The target was the transcription elongation factor GreA/GreB C-terminal domain-containing protein from Flavobacterium.

Target sequence: MNPIPTLTLNDYTILRDLIKNNTDARIAKEVNQLSSELNRAIIDKTDKPIAETIVQINSNVEVEDIKTGQKLKIKIVLPRESNVKEGKISVFAPLSVALIGFSKNDEVVWEMPAGVKNIKIVEVTN

Starting nanobody (VHH), numbered sequentially along the chain: QVKLEESGGGSVQAGGSLRLSCAASGHISRFSYMGWFRQVPGKEREGVARINTGDGSTWYADSVRDRFTISQDNAKNTVYLQMNSLKLEDTAIYYCTLETIDPATFSPAYIVWGQGTQVTVSS

Structure prediction before any mutation:
């Protein structure tokens, strides 16, 4: 079972605004998945250290596919800042939606377009 | 198009060593990973070792960790798999691979497979 996501109030507000203003039907599934995660999320209004370990907007994240051992380094960015060649992926990308609000060492089971993936968050740098 | 040229397979007694090589040529700039999979007849292909050709980071299956080493020569677009302390269960067809990963979905976007080279370990 996946952990409960934790977001800063700032990130939560930004993500809700992006969801509200989205007009791109091609990403409707990802928008709905993100909205569902935000509905169950804990909003951390404190300045405690967990903000440094939580995947946030602008986090650099290293992930591992637990089944295959493939690793990937990405930066989660706002949609307009997306640049796949530089490893910058939109908050609406399926991988970003699977990671936002979780922490280093978490394992996440997520339905990707091509099927279910088991993902370990290896490193988070903010 | 992309070509993978594998070499170094063969037969060896248990406890022995082999070194596999794989040279890549053609339109390879979009691929970030080279590696090796293996297949025992009647079973699924399984990953053995992988190297990120850009930053040199490596990954190994648990069954081969500490015995196998993957390395690269970027000038020749070649990877090597040094296989030490070989066991009977290492007998398989070994396939060189080139891979891209779609960062948006964390899924293989495209995999090029070599023709495969037989490794046979005997007692």
């Amino acid at each position: 079972m996946n952990p409960i996501p934790t977001l800063t109030l700032n990130d939560y507000t930004i993500l809700r605004d992006l969801i509200k203003n989205n007009t791109d039907a091609r990403i409707a599934k990802e928008v709905n998945q993100l909205s569902s995660e935000l509905n169950r999320a804990i909003i951390d209004k404190t300045d405690k250290p967990i903000a440094e370990t939580i995947v946030q907007i602008n986090s650099n994240v290293e992930v591992e596919d637990i089944k295959t051992g493939q690793k990937l380094k990405i930066k989660i960015v706002l949609p307009r800042e997306s640049n796949v060649k530089e490893g910058k992926i939109s908050v609406f990308a399926p991988l970003s939606v699977a990671l936002i609000g979780f922490s280093k060492n978490d394992e996440v089971v997520w339905e990707m377009p091509a099927g279910v993936k088991n993902i370990k968050i290896v490193e988070v740098t903010n | 198009q992309v070509k993978l040229e594998e070499s170094g397979g063969g037969s060896v007694q248990a406890g022995g060593s082999l070194r596999l090589s794989c040279a890549a040529s053609g339109h390879i700039s979009r691929f970030s990973y080279m590696g090796w999979f293996r297949q025992v007849p009647g079973k699924e292909r399984e990953g053995v070792a992988r190297i990120n050709t850009g930053d040199g980071s490596t990954w190994y299956a648990d069954s081969v960790r500490d015995r196998f080493t993957i390395s690269q020569d970027n000038a020749k677009n070649t990877v090597y798999l040094q296989m030490n302390s070989l066991k009977l269960e290492d007998t398989a067809i070994y396939y060189c691979t080139l891979e891209t990963i779609d960062p948006a979905t964390f899924s293989p976007a495209y995999i090029v497979w070599g023709q495969g080279t037989q490794v046979t370990v005997s007692s």

Nothing was measured experimentally; all structures and effects on binding were computed predictions.

## Step 1: E99Q and F106T

Carrying E99Q and F106T in CDR3, the modelled complex appeared less stable than that of the starting design, which remained the parent sequence. Binder E99 had hydrogen-bonded to target Q70. Binder F106 had lain against target V63, E64, D65, Q70, K71, L72, L95, K117 and I119, with its backbone hydrogen-bonded to K117. The variant could not be placed reliably. Threonine is probably too small to cover the nonpolar parts of this site, although its effect could not be separated from that of E99Q.

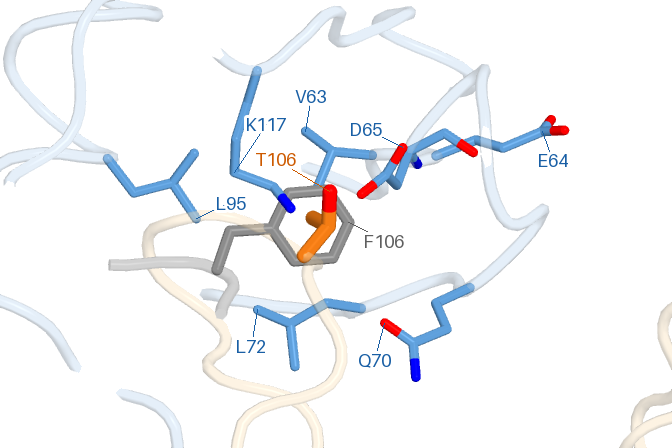
F106T overlaid on the parent pose, with the old side chain gray, the new one orange, and target residues including V63, L72 and L95 blue. Throughout, dashed lines are the polar contacts of just the one model drawn; the text goes by what most predictions agree on, which may be fewer bonds.

## Step 2: T105K

Engineered into the parent sequence, the T105K mutation loosened predicted binding and was discarded. In CDR3, T105 had rested against target P113, whereas the lysine variant had no dependable binding geometry. A long, charged side chain may be poorly accommodated beside the nonpolar proline ring.

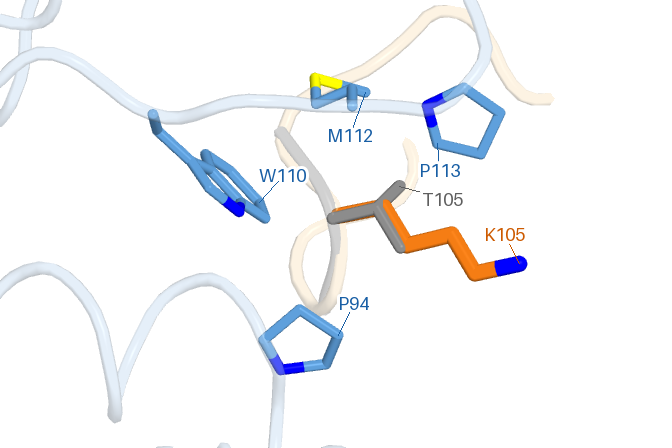
T105K beside target P94, W110, M112 and P113.

## Step 3: P103V and F106H

Predicted affinity for the P103V and F106H variant went down, and neither mutation was kept. Binder P103 had fitted against a hydrophobic patch formed by target L72, V84 and I89, next to the site occupied by binder F106. The new contacts were uncertain. Valine would relax the constraint that proline places on CDR3, and histidine would bring polar atoms near target L72 and L95, so either could have contributed.

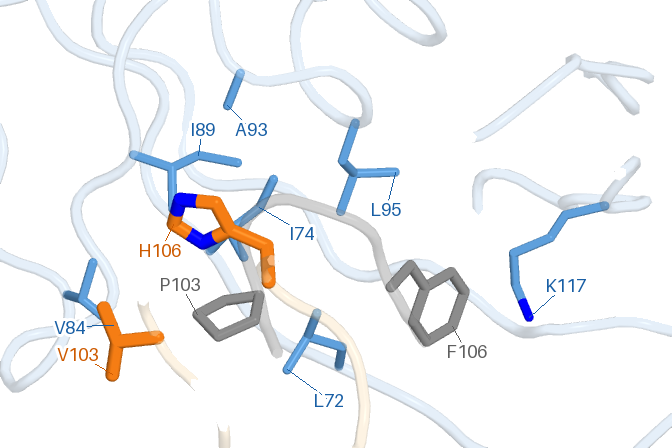
P103V and F106H superimposed on the parent pose, with target residues including L72, V84, I89 and L95.

## Step 4: A104L and F106S

Introduced together, A104L and F106S were a setback for predicted binding, leaving the parent sequence unchanged. In CDR3, A104 had formed a backbone-to-backbone hydrogen bond with target L95. No trustworthy arrangement emerged for the variant. Leucine might crowd this close approach of the chains, while serine would give up most of the nonpolar surface supplied by binder F106.

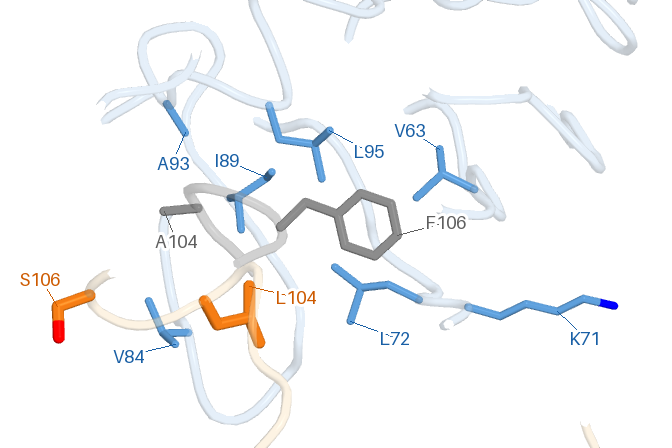
A104L and F106S laid onto the parent pose, with target residues including V63, L72, A93 and L95.

## Step 5: Y33S and I101L

With Y33S and I101L, the modelled complex appeared far more stable, and this variant became the parent sequence. In CDR1, Y33 had hydrogen-bonded to the backbone of target K71, whereas S33 made no persistent contact. In CDR3, I101 had touched target L72, and L101 reached both L72 and Q70. Leucine's different branching may fit this target strand better, and removing the bulky tyrosine may have let the loops settle against it. Neither mutation was tested alone.

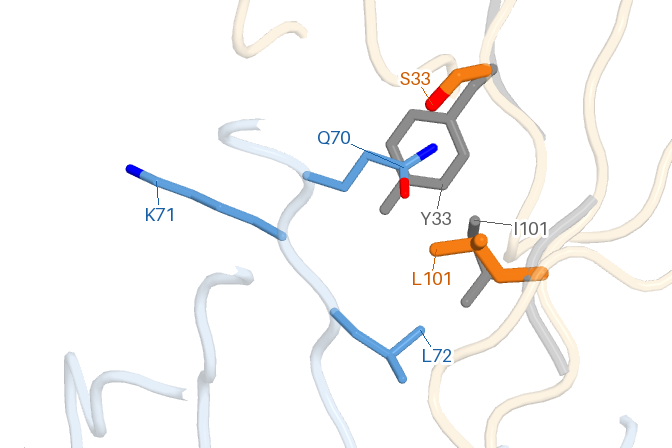
Y33S and I101L with target Q70, K71 and L72.

## Step 6: F31L and F106I

Built into the new parent sequence, F31L and F106I greatly loosened predicted binding and were dropped. F31 in CDR1 had leaned on target L72 and G87, while binder F106 still occupied the site around target V63 and L95. The variant's position was unresolved. Both replacements are hydrophobic, which suggests that shape or reach also mattered. Isoleucine, branched close to the backbone, may fit its site poorly, but the loss of the ring at binder position 31 could also be responsible.

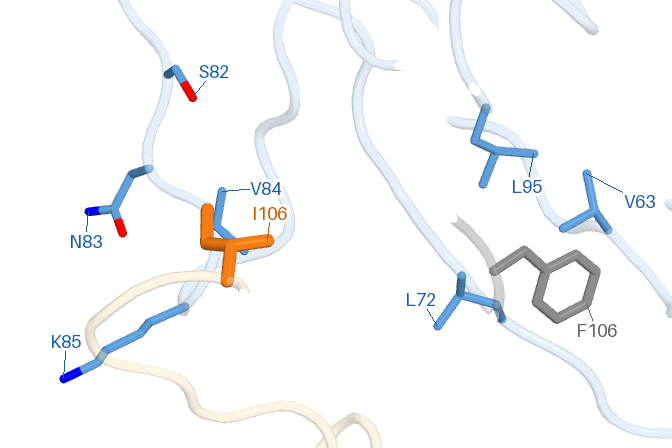
F106I overlaid on the parent pose, with target residues including V63, L72, V84 and L95.

## Step 7: F106D and S107N

Predicted affinity for the F106D and S107N variant fell sharply, so the parent sequence was retained. S107 in CDR3 had made no lasting contact with the target, and the variant could not be positioned with confidence. The likelier cause was aspartate, which would bring a short, charged side chain to hydrophobic target V63, L72 and L95, near acidic E64 and D65.

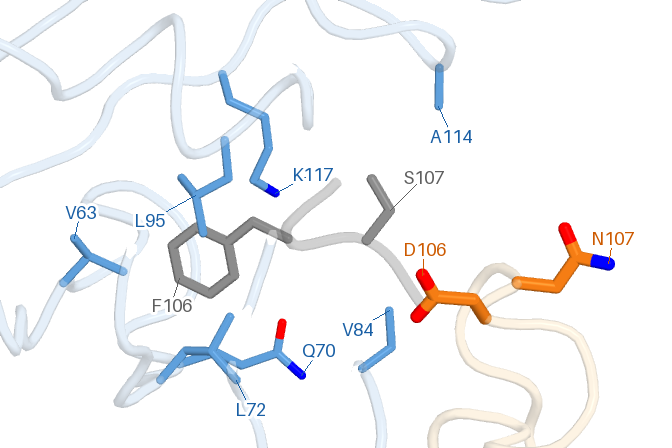
F106D and S107N laid onto the parent pose, with target residues including V63, L72, L95 and K117.

## Step 8: T53I

Introduced into CDR2, T53I was an improvement for predicted binding and was carried forward. Neither threonine nor isoleucine touched the target consistently, so the contacts did not explain the gain. An indirect effect on the shape of the loop is possible.

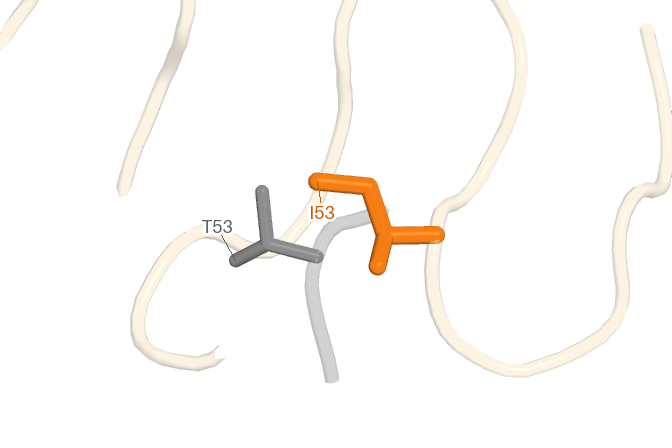
T53I, with no target residue near enough to be drawn.

## Step 9: D55A and W59Y

Carrying D55A and W59Y in CDR2, the modelled complex appeared far less stable, and the pair was rejected. Binder D55, paired with target K73 in the starting design, by now formed a salt bridge with target K71, despite lying near the like charge of E62. Alanine made no stable contact. Binder W59 had covered target K67, T68 and G69, but the smaller tyrosine reached only T68. Binder N52 also lost its packing against target K71. The grip of CDR2 thus seemed to depend on charge pairing, a broad aromatic surface, or both.

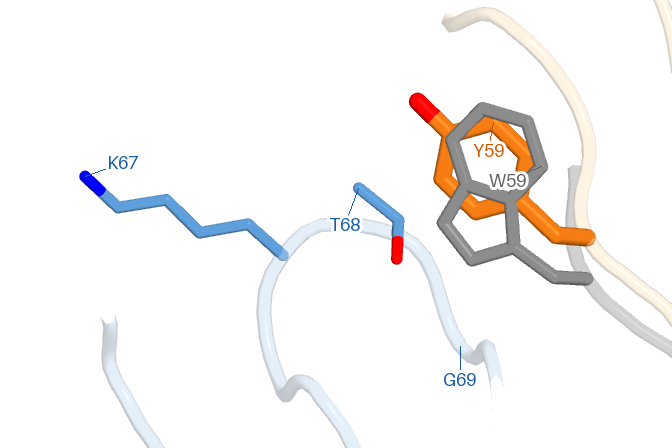
W59Y with target K67, T68 and G69.

## Step 10: I53T and A109S

Engineered into the parent sequence, I53T and A109S weakened predicted binding and were not kept. Neither position, in CDR2 and CDR3 respectively, engaged the target steadily before or after. Elsewhere, binder R30 gained packing and a hydrogen bond to the backbone of target E86, and binder F31 met target L72. However, binder N52 lost its hydrogen bond to the target G69 backbone and its packing on K71, and binder D55 lost its salt bridge. This shift toward CDR1 was consistent with I53 supporting CDR2, although A109S may have contributed.

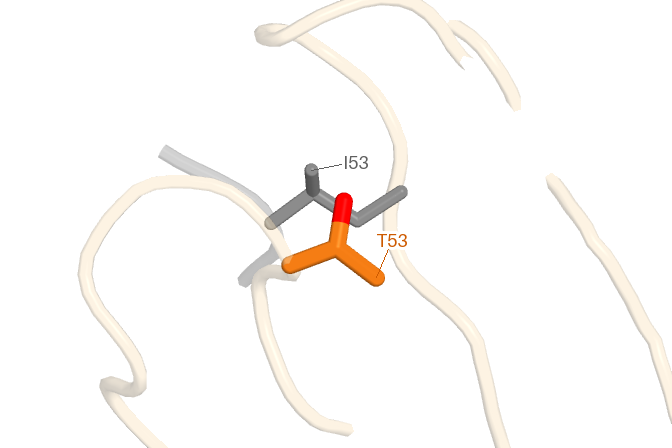
I53T, with the earlier binder laid onto the new pose and no target residue close enough to be drawn.

## Step 11: R50Q and A104S

Predicted affinity for the R50Q and A104S variant dropped steeply, and the parent sequence stood. R50 in CDR2 had hydrogen-bonded to the backbone of target T68 and lain against Q70, while binder A104 had paired with the target L95 backbone. The variant gave no reliable model of binding. Glutamine may lack the reach of arginine, and serine could preserve the backbone bond but would add a hydroxyl in largely nonpolar surroundings.

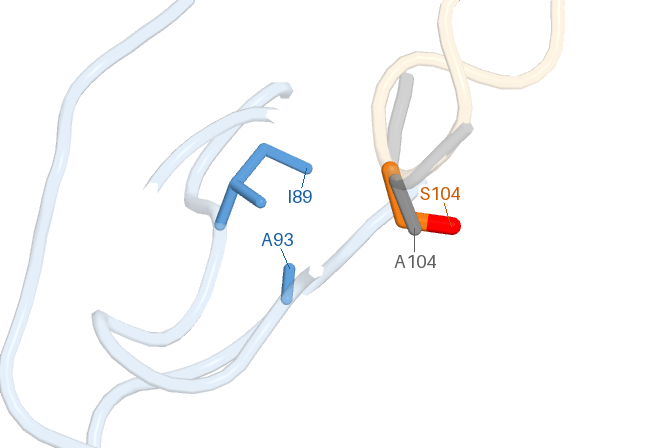
A104S with target I89 and A93.

## Step 12: S57D

Introduced into CDR2, S57D was a setback for predicted binding and was discarded. Serine had only grazed target K71, whereas aspartate formed a salt bridge with it. At the same time, binder D55 lost its own bridge to that lysine, and binder N52 lost its contacts with target G69 and K71. The new carboxylate apparently competed for a partner already engaged, displacing a more favorable network.

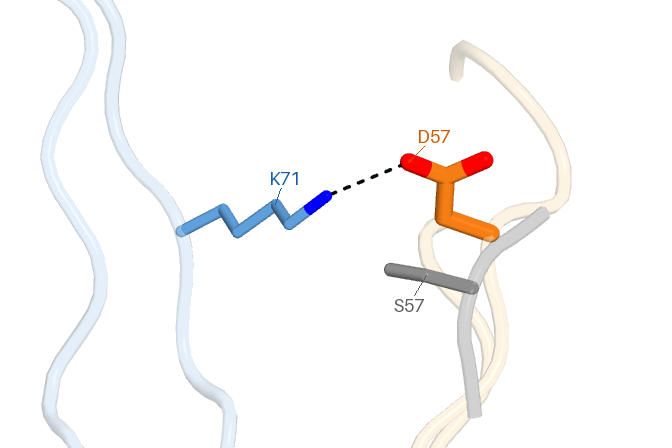
S57D with target K71.

## Step 13: S32N and F106M

With S32N and F106M, the modelled complex appeared more stable, and both mutations entered the parent sequence. In CDR1, S32 had only brushed target K71, but the longer asparagine hydrogen-bonded to its backbone. Binder S33 also gained a hydrogen bond to target Q70. Binder M106 gave up packing on target Q70 and I119 but kept V63, E64, D65, L72, L95 and K117, along with the backbone hydrogen bond to K117. An aromatic ring was therefore dispensable here, presumably because flexible, nonpolar methionine could fill much of the same site. The gain itself could have come from either mutation.

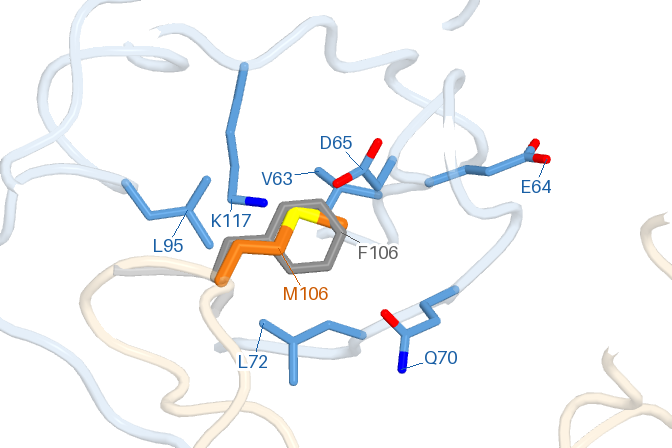
F106M with target V63, E64, D65, Q70, L72, L95 and K117.

## Step 14: E99D

Placed in this parent sequence, the E99D mutation loosened predicted binding and was not retained. E99 in CDR3 had made only marginal contact with target Q70, and the shorter aspartate hydrogen-bonded to it. Binder R50 also gained contact with target G69. However, binder N32, S33 and W59 lost their hydrogen bonds to target K71, Q70 and K67, respectively. As with S57D, a new polar contact seemed to cost more than it supplied.

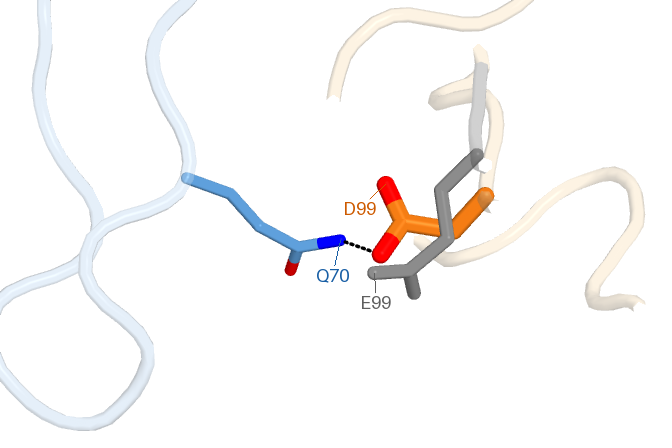
E99D with target Q70.

## Step 15: N32T and R50M

Predicted affinity for the N32T and R50M variant went down markedly, and both mutations were rejected. Binder N32 and R50 had hydrogen-bonded to the target backbone at K71 and T68, respectively. How the variant would sit was unclear. Methionine cannot reproduce arginine's side-chain hydrogen bonds, and threonine may be too short to replace asparagine. Both substitutions tried at R50 accompanied large losses, though neither was isolated.

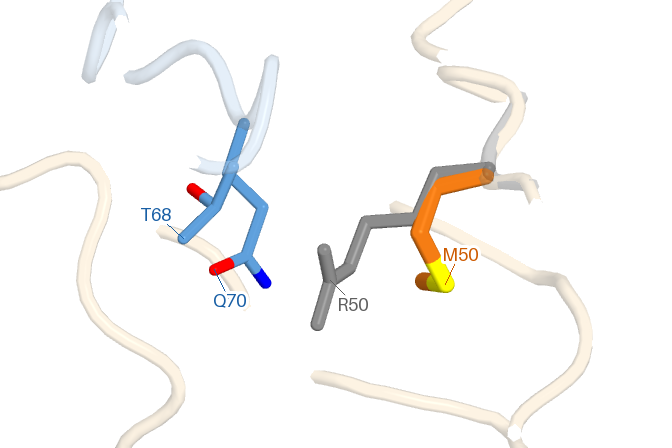
R50M superimposed on the parent pose, with target T68 and Q70.

## Step 16: D55S

Introduced alone, D55S was a setback for predicted binding and was not adopted. The salt bridge from CDR2 to target K71 gave way to a glancing contact. Serine also removed the like-charge approach to target E62, but that relief apparently did not compensate for the lost attraction.

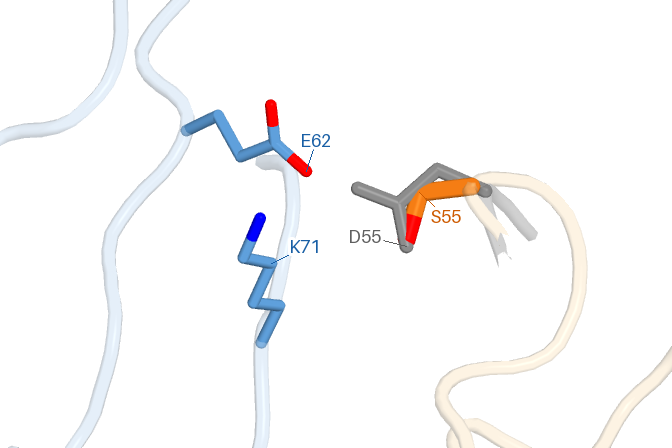
D55S with target E62 and K71.

## The final design and the target's preferences

The best design arose at step 13 and carried S32N, Y33S, T53I, I101L and F106M. It was predicted to bind far better than the starting nanobody, and its interface was modelled with confidence.

Final sequence: QVKLEESGGGSVQAGGSLRLSCAASGHISRFNSMGWFRQVPGKEREGVARINIGDGSTWYADSVRDRFTISQDNAKNTVYLQMNSLKLEDTAIYYCTLETLDPATMSPAYIVWGQGTQVTVSS

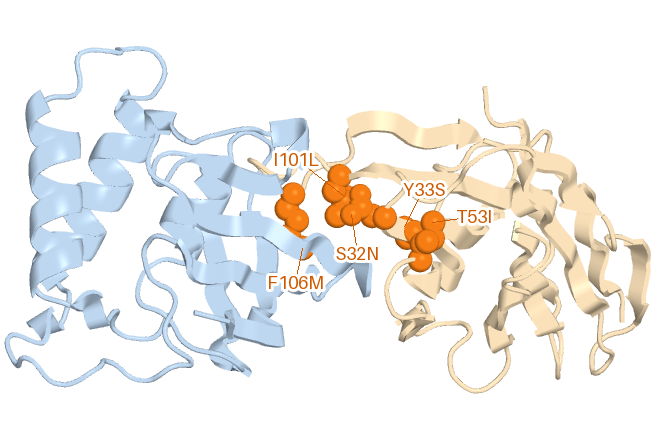
The whole final complex, with the target pale blue, the binder pale orange and the side chains that differ from the start as orange spheres.

The predictions favored a largely nonpolar CDR3 against the target surface around V63, L72, V84, I89 and L95. This meant leucine at binder position 101, proline at 103, a small alanine at 104 where the backbones paired, and methionine or phenylalanine at 106. A compact threonine at binder position 105 suited target P94 and P113.

Along target K67 to K71, the predictions favored a polar network, much of it directed at the backbone. Binder N32, S33, R50, N52 and S57 supplied hydrogen bonds, W59 added a broad ring, and D55 provided the negative charge for target K71. Isoleucine was preferred at binder position 53 despite making no steady contact.

Single mutations argued against lysine at binder position 105, removal of the charge at 55, and aspartate at 57 or 99, where a new bond displaced existing ones. Paired mutations argued, less directly, against short, polar or β-branched residues at 106 and against replacing R50 or W59.